# An antibody Fv against elongation factor 1-delta

The binder covers a surface of elongation factor 1-delta made of a helix, a neighboring strand and the acidic loop that joins them. Carboxylates, hydrophobic side chains and exposed backbone lie close together here.

Target sequence: MRIGRPKKPVLIAKSSILLVCKPWDDETDMAKLEECVRSVQADGLLWGTSKLVPVGYGIRKLQIACVVEDDKVGTDLLEEEITKFEDYVNPEWIAAFNKI

Starting Fv: VH: QVQLQQPGAELVKPGASVKLSCKASGYTFTNSIIHWVKQRPGHGLEWIGEIQPKNGKTNYNEKIQKKATLTADKSSSTAFMQLSSLTSEDSAVYYCARKGIFSGMSVWGAGTTVTVSS VL: DILLTQSPAILSVSPGERVSFSCRASQSVETRLHWYQQRTNGSPRLLIKYAFLRQSGIPSRFSGSGSGTDFTLSINSVESEDIANYYCQQSEDRPTTFGSGTKLEIK

Predicted structure:
Amino acid sequence: MRIGRPKKPVLIAKSSILLVCKPWDDETDMAKLEECVRSVQADGLLWGTSKLVPVGYGIRKLQIACVVEDDKVGTDLLEEEITKFEDYVNPEWIAAFNKI
Amino acid sequence: QVQLQQPGAELVKPGASVKLSCKASGYTFTNSIIHWVKQRPGHGLEWIGEIQPKNGKTNYNEKIQKKATLTADKSSSTAFMQLSSLTSEDSAVYYCARKGIFSGMSVWGAGTTVTVSS
Amino acid sequence: DILLTQSPAILSVSPGERVSFSCRASQSVETRLHWYQQRTNGSPRLLIKYAFLRQSGIPSRFSGSGSGTDFTLSINSVESEDIANYYCQQSEDRPTTFGSGTKLEIK
């Protein structure tokens, strides 16, 4: 029995997420916004690289990547934790998801 | 539990206006976007617009005749849609729905059935 | 505006069968395509978000796939409670739009 039943690595189902986070206004401390987002921790969550992207009128948005293990990190949990940062996080976000 | 509570029905006369409510509970009202969706009998779903409760910013579906005005009252955690100059074509079920930052419209109200009848 | 075309308009199947629903977008929406179930006299219920992510509380018999313009919702073993209309929705661009729907009937 070499192959048959599910086995290692039972590809660990993971998703890559690119979050595009908007601040409330041009006075928002974007370094603090990023710090808040990265402070969200969970087993199976790995934050990646980020950059600030100008969008006009003095506003920049944060692009930040993460990888989640689908069985461990639900998107509802991430949403709940990130939206707790009420002074920084605008709910008008864009996300992109890919399986990897 | 996250909920959006809508009244079940409104009966109105042609030419009148109606203000539909959508009361949120179980989450922080100002940290999400409330969408409004129309469904005429035998038809699919049509997006009317959205509102950010924290700042009152709105976006409307520009492809349809504007009949709706969206507002939100933070103190009561309630979003409102006023429909004006009603005709029989406005008879429909009107839903409110919450969109989170990672999901589509994850929570829906039960809908308000508006009947425009002379 | 991004047009979503769902086919077929009606699916009629027996309990236990596998079924697939098709949604085609007029331009790429990447993975920002979501699926909803609406039972008779009910409000829409989110099933699948971002093309393939199952919403909390949705049975594992539901799955989604696709990216770009062609998307599929599948039920691997239809149950009587699955009688409903199914809609896709894109959130890539405003106005956000819904497909015309596919009605699932049980024979």
């Amino acid at each position: 029995m070499r192959i048959g039943r599910p086995k290692k690595p039972v590809l660990i189902a993971k998703s890559s997420i690119l979050l595009v986070c908007k601040p409330w206004d041009d006075e928002t401390d974007m370094a603090k916004l990023e710090e808040c987002v990265r402070s969200v921790q969970a087993d199976g969550l790995l934050w990646g690289t980020s950059k600030l992207v100008p969008v006009g009128y003095g506003i920049r948005k944060l692009q930040i990547a993460c990888v989640v293990e689908d069985d461990k990190v639900g998107t509802d949990l991430l949403e709940e934790e990130i939206t707790k940062f009420e002074d920084y996080v605008n709910p008008e976000w864009i996300a992109a998801f890919n399986k990897i | 539990q996250v909920q959006l509570q809508q009244p079940g029905a409104e009966l109105v006369k042609p030419g009148a206006s109606v203000k539909l409510s959508c009361k949120a509970s179980g989450y922080t009202f100002t940290n999400s976007i409330i969408h409004w969706v129309k469904q005429r009998p035998g038809h699919g779903l049509e997006w009317i617009g959205e509102i950010q409760p924290k700042n009152g910013k709105t976006n409307y579906n520009e492809k349809i005749q504007k009949k709706a005005t969206l507002t939100a009252d933070k103190s009561s955690s309630t979003a409102f849609m006023q429909l004006s100059s009603l005709t029989s074509e406005d008879s429909a079920v009107y839903y409110c729905a919450r969109k989170g930052i990672f999901s589509g419209m994850s929570v829906w109200g039960a809908g308000t059935t508006v009947t425009v009848s002379s | 505006d991004i047009l979503l075309t769902q086919s077929p308009a009606i699916l009629s199947v027996s309990p236990g069968e596998r079924v697939s629903f098709s949604c085609r977008a007029s331009q790429s929406v990447e993975t920002r395509l979501h699926w909803y179930q609406q039972r008779t006299n009910g409000s829409p219920r989110l099933l699948i978000k971002y093309a393939f992510l199952r919403q909390s509380g949705i049975p594992s018999r539901f799955s989604g796939s696709g990216s770009g313009t062609d998307f599929t919702l599948s039920i691997n073993s239809v149950e009587s409670e699955d009688i409903a209309n199914y809609y896709c929705q894109q959130s890539e661009d405003r106005p956000t739009t819904f497909g015309s729907g596919t009605k699932l009937e049980i024979k």

Numbering is sequential along each chain rather than by an antibody scheme. Binder residues are marked heavy or light, and the others belong to the target. Every structure and outcome here is a computed prediction, not a laboratory measurement.

At the start, heavy CDR-H3 lies against the helix around E79, CDR-H2 meets the loop around E92, and the light chain covers the strand around F97. Each candidate is compared with the parent sequence, the best design up to that point.

## Heavy S32N and light R94Y

Together, heavy S32N and light R94Y are predicted to be severely damaging. Heavy S32 only grazes P91, while light R94 forms a salt bridge with E92 that tyrosine cannot make. The candidate has no reliable placement, and the lost charge is only one possible cause.

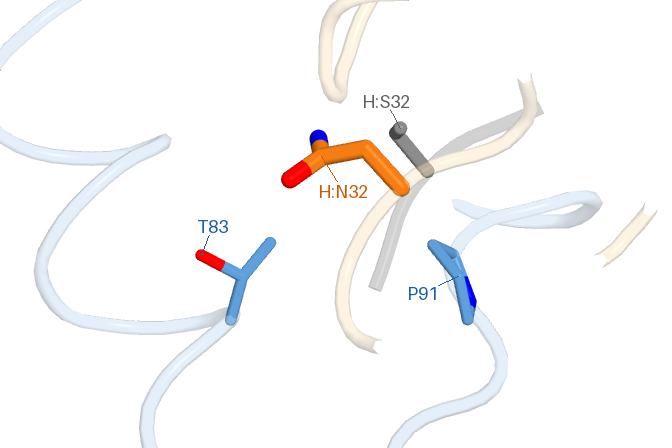
Heavy S32N near T83 and P91, with the old side chain gray, the new one orange and target residues blue. Only one of the repeated predictions is pictured each time, with dashes for its possible hydrogen bonds; the description keeps to bonds found in a majority of the models.

## Heavy S32V and light T31I

Predicted binding is greatly reduced by heavy S32V with light T31I. Light T31 in CDR-L1 hydrogen-bonds to the backbone of F97, and isoleucine lacks the hydroxyl for this. No dependable binding mode emerges, and the valine near P91 may share the blame.

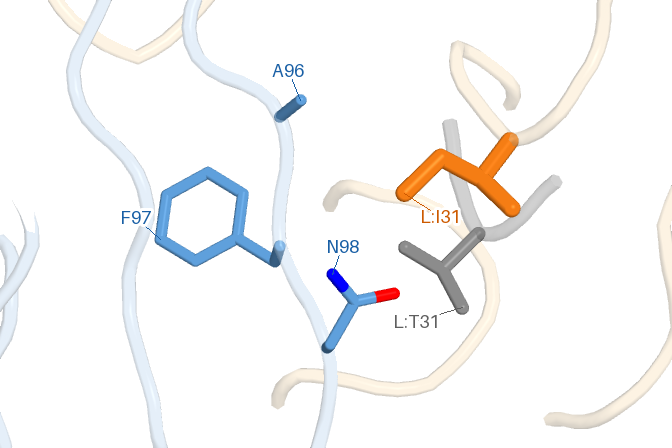
Light T31I beside A96, F97 and N98.

## Heavy K54R

Heavy K54R is predicted to be advantageous. Like the lysine, this CDR-H2 arginine rests against W24 and hydrogen-bonds to the backbone of E86. The contacts alone do not explain the gain, though a flat guanidinium group may suit an aromatic ring better. The mutation enters the parent sequence.

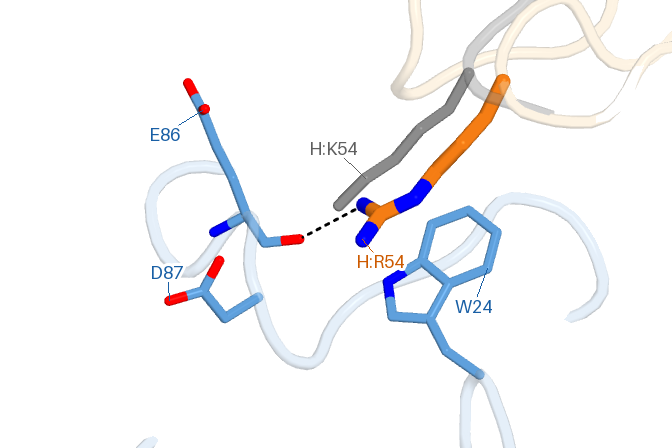
Heavy K54R with W24, E86 and D87.

## Heavy Q52N

Heavy Q52N is expected to reduce affinity sharply. The CDR-H2 glutamine lies against P91 and E92 and hydrogen-bonds to E92, whereas asparagine holds no steady contact. The binder shifts, and heavy F102 picks up I17. The shorter amide may fall short of the loop in this setting.

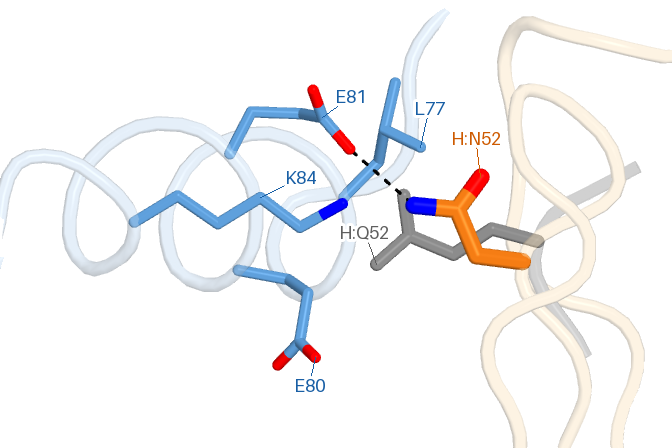
Heavy Q52N near L77, E80, E81 and K84, with the old binder laid onto the new pose.

## Heavy I33L and heavy Q52N

Combining heavy I33L with heavy Q52N is predicted to stabilize the complex. Leucine in CDR-H1 covers both P91 and E92, where the parent's isoleucine meets only P91. Heavy N52 now hydrogen-bonds to N90 and E92 and touches P91. Elsewhere, heavy I101 loses its packing against E79, and light K49 trades its D76 salt bridge for contact with T75.

Since the asparagine fares poorly alone, leucine appears to accommodate it, perhaps by changing how the loop is seated. Leucine is not tested by itself. Both mutations are carried forward.

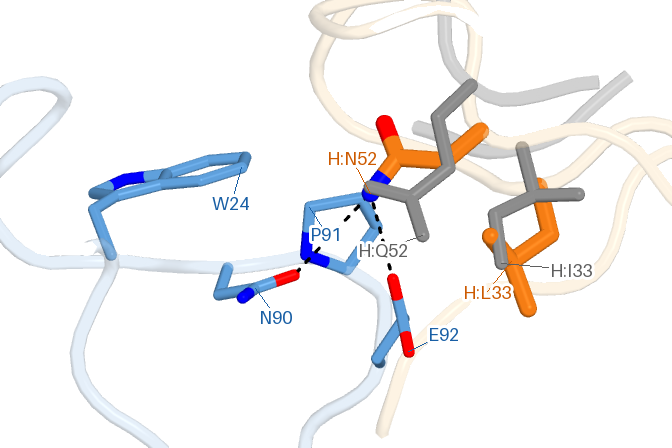
Heavy I33L and Q52N with W24, N90, P91 and E92.

## Light T31Q

Light T31Q is predicted to destabilize the complex markedly. The threonine's bond to the F97 backbone gives way to an uncertain pose. Glutamine can also donate hydrogen bonds, so the site probably requires a short side chain as well as a polar one.

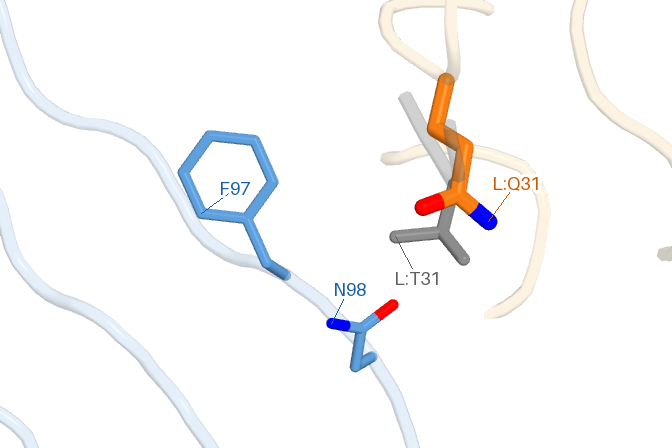
Light T31Q beside F97 and N98.

## Heavy T28N and heavy I101Y

With heavy T28N and heavy I101Y, predicted binding is much reduced. Heavy T28 merely brushes E86, but heavy I101 fits against P91 and W93 while its backbone bonds to E79. The candidate cannot be placed reliably. Tyrosine may crowd that space, although the mutations are not separated.

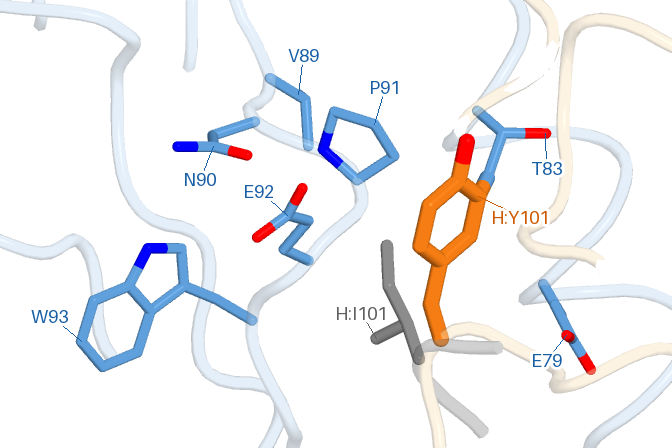
Heavy I101Y among E79, T83 and the V89 to W93 loop.

## Heavy I101G

Heavy I101G is predicted to be highly damaging. Glycine keeps the backbone bond to E79 and adds one to the A95 backbone, but gives up the contact with P91 and W93. Heavy N52 loses its bond to E92, heavy F102 loses its backbone bond to E79, and heavy E50 comes near the like-charged E92. A new salt bridge from heavy R98 to E80 and contact between heavy R54 and E86 do not compensate. The isoleucine probably helps hold CDR-H3 in place.

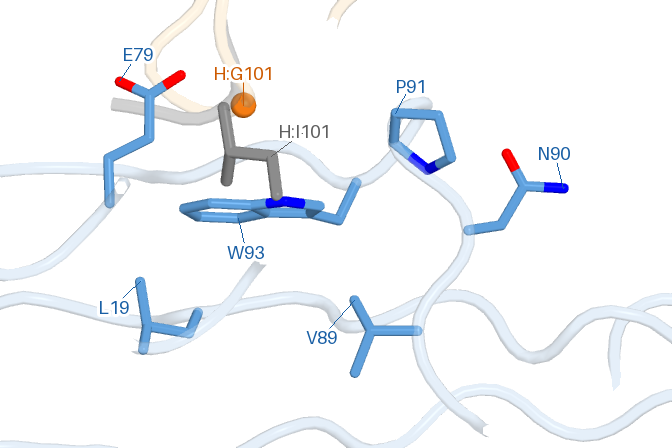
Heavy I101G with L19, E79, V89, N90, P91 and W93.

## Light F52R and light S56F

A large loss of affinity is expected from light F52R with light S56F. In CDR-L2, light F52 lies across F97, N98 and K99, while light S56 hardly reaches D76. The modelled pose becomes uncertain. Arginine removes an aromatic ring and puts positive charge near K99, a plausible but unisolated cause.

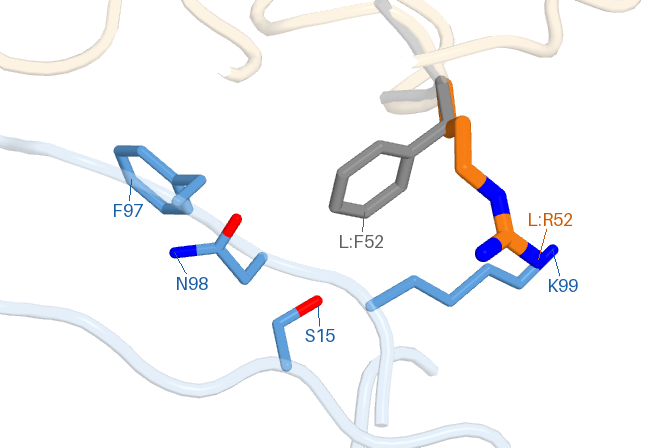
Light F52R near S15, F97, N98 and K99, with the variant laid onto the earlier pose.

## Light T31M and light S56N

Light T31M plus light S56N is predicted to destabilize the complex severely. Methionine cannot replace the hydroxyl bond to the F97 backbone, and no clear placement is found. This agrees with the other light T31 variants, leaving the effect of asparagine near D76 unknown.

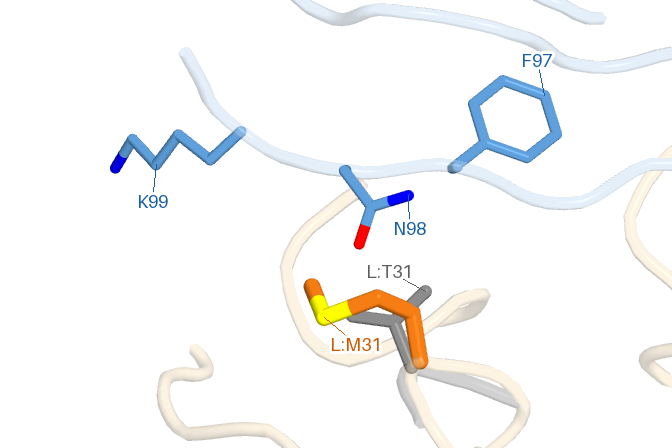
Light T31M near F97, N98 and K99, with the variant laid onto the earlier pose.

## Heavy L33F and light Y50K

Predicted binding is sharply reduced when heavy L33F accompanies light Y50K. The parent's leucine fits P91 and E92, and its CDR-L2 tyrosine rests on F97. The new interface is poorly defined. Extra bulk at the loop or a lost ring at the strand could be responsible.

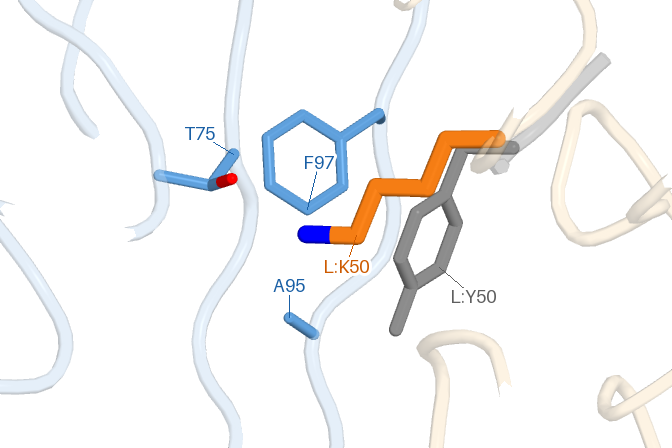
Light Y50K near T75, A95 and F97, with the variant laid onto the earlier pose.

## Heavy K57D

Heavy K57D is expected to reduce affinity greatly. This CDR-H2 lysine lies along E92 and forms a salt bridge with it, despite the like-charged K22 nearby. Aspartate yields no trustworthy pose, suggesting that pairing with E92 matters more than relieving repulsion from K22.

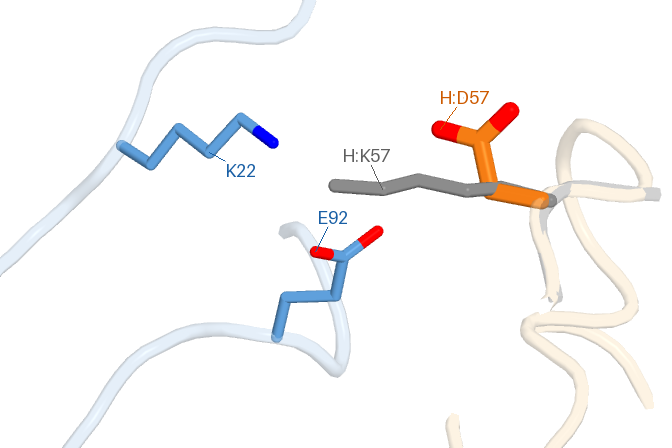
Heavy K57D with K22 and E92, with the variant laid onto the earlier pose.

## Heavy S32A and light R32M

Heavy S32A with light R32M is expected to enhance affinity. Alanine, like serine, only skims P91. Light R32 has faint contact with I94, A95 and A96, whereas methionine settles against A96. An uncharged side chain plausibly suits this nonpolar stretch, but neither mutation can be credited alone. Both join the parent sequence.

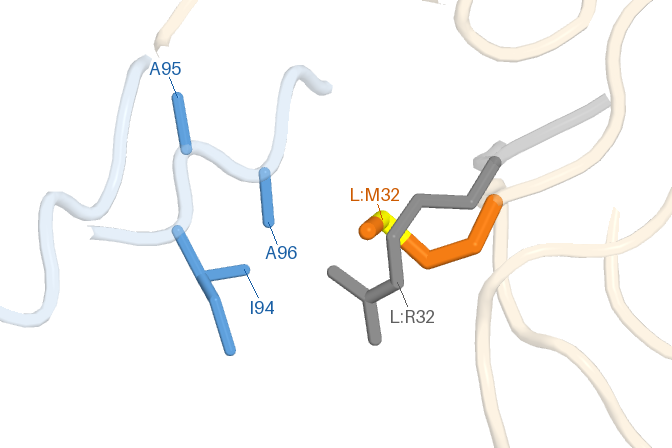
Light R32M beside I94, A95 and A96.

## Heavy F102Y and light T31L

The pair heavy F102Y and light T31L is predicted to be very damaging. Heavy F102 fills a largely hydrophobic pocket lined by L19, T75, L78, E79, I82, A95 and F97. Tyrosine would bring a hydroxyl into it, while leucine removes the one that bonds to the F97 backbone. The pose is unresolved, and the light mutation could be enough to explain that.

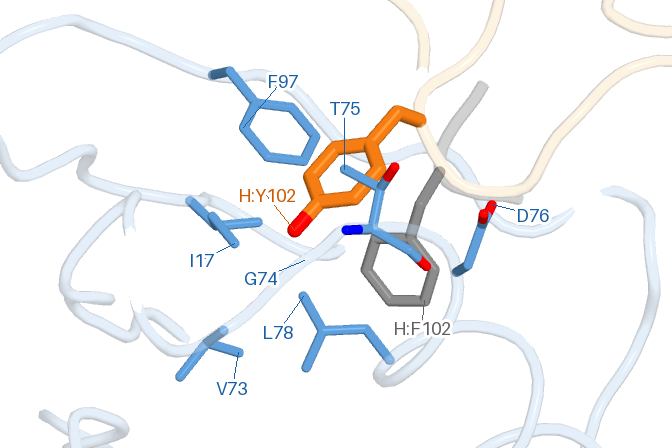
Heavy F102Y near I17, V73 to D76, L78 and F97, with the variant laid onto the earlier pose.

## Light Y50R

Light Y50R is predicted to destabilize the complex strongly. Tyrosine covers A95 and F97, and arginine leaves the binder without a settled position. A flexible cation seems a poor substitute for a ring on this nonpolar patch.

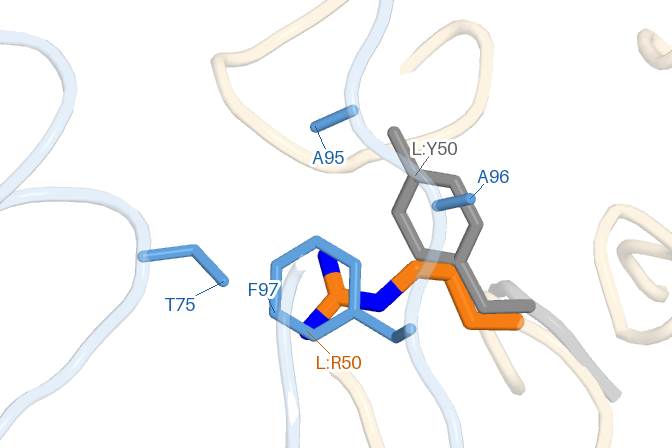
Light Y50R near T75, A95, A96 and F97, with the variant laid onto the earlier pose.

## Light Y50L and light F52H

Predicted binding is heavily reduced by light Y50L with light F52H. The original rings both contact F97 and together span A95 to K99. With smaller replacements, no convincing pose remains. Broad aromatic coverage may matter, though each mutation's share is unknown.

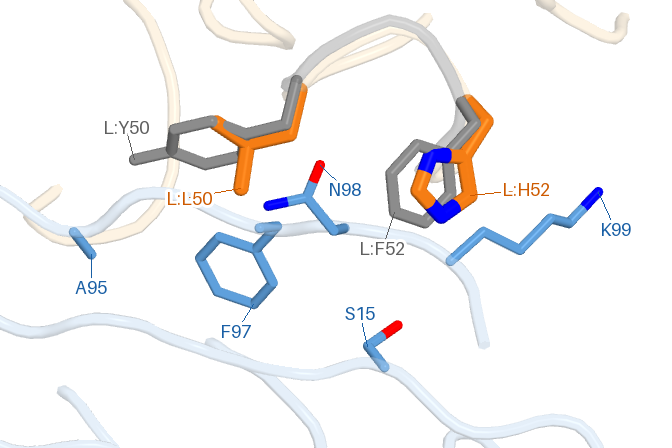
Light Y50L and F52H near S15, A95, F97, N98 and K99, with the variant laid onto the earlier pose.

## The resulting design

The best design carries heavy S32A, I33L, Q52N and K54R with light R32M. Its predicted binding is greatly improved over the start, and its interface is modelled with confidence.

Final Fv: VH: QVQLQQPGAELVKPGASVKLSCKASGYTFTNALIHWVKQRPGHGLEWIGEINPRNGKTNYNEKIQKKATLTADKSSSTAFMQLSSLTSEDSAVYYCARKGIFSGMSVWGAGTTVTVSS VL: DILLTQSPAILSVSPGERVSFSCRASQSVETMLHWYQQRTNGSPRLLIKYAFLRQSGIPSRFSGSGSGTDFTLSINSVESEDIANYYCQQSEDRPTTFGSGTKLEIK

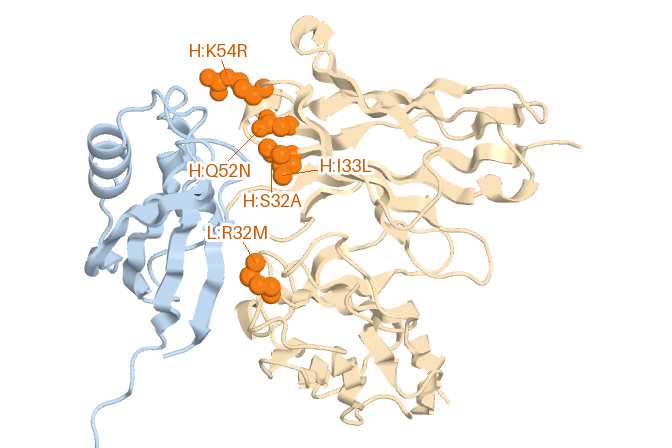
The final complex, with the target pale blue, the binder pale orange and side chains that differ from the start as orange spheres.

## What this target wants

At the acidic loop, the predictions favor heavy L33 paired with heavy N52 against N90, P91 and E92, a cation at heavy 57 for E92, and arginine at heavy 54 beside W24. In CDR-H3, they favor keeping heavy I101 against P91 and W93 and heavy F102 in the pocket between helix and strand. Along the strand, they favor the small hydroxyl side chain of light T31 and the rings of light Y50 and F52 around F97. Light M32 on A96 is favored in company with heavy A32.

The predictions argue against longer side chains at light 31, positive charge at light 50, an acid at heavy 57, glycine at heavy 101, and shortening heavy Q52 without the accompanying leucine.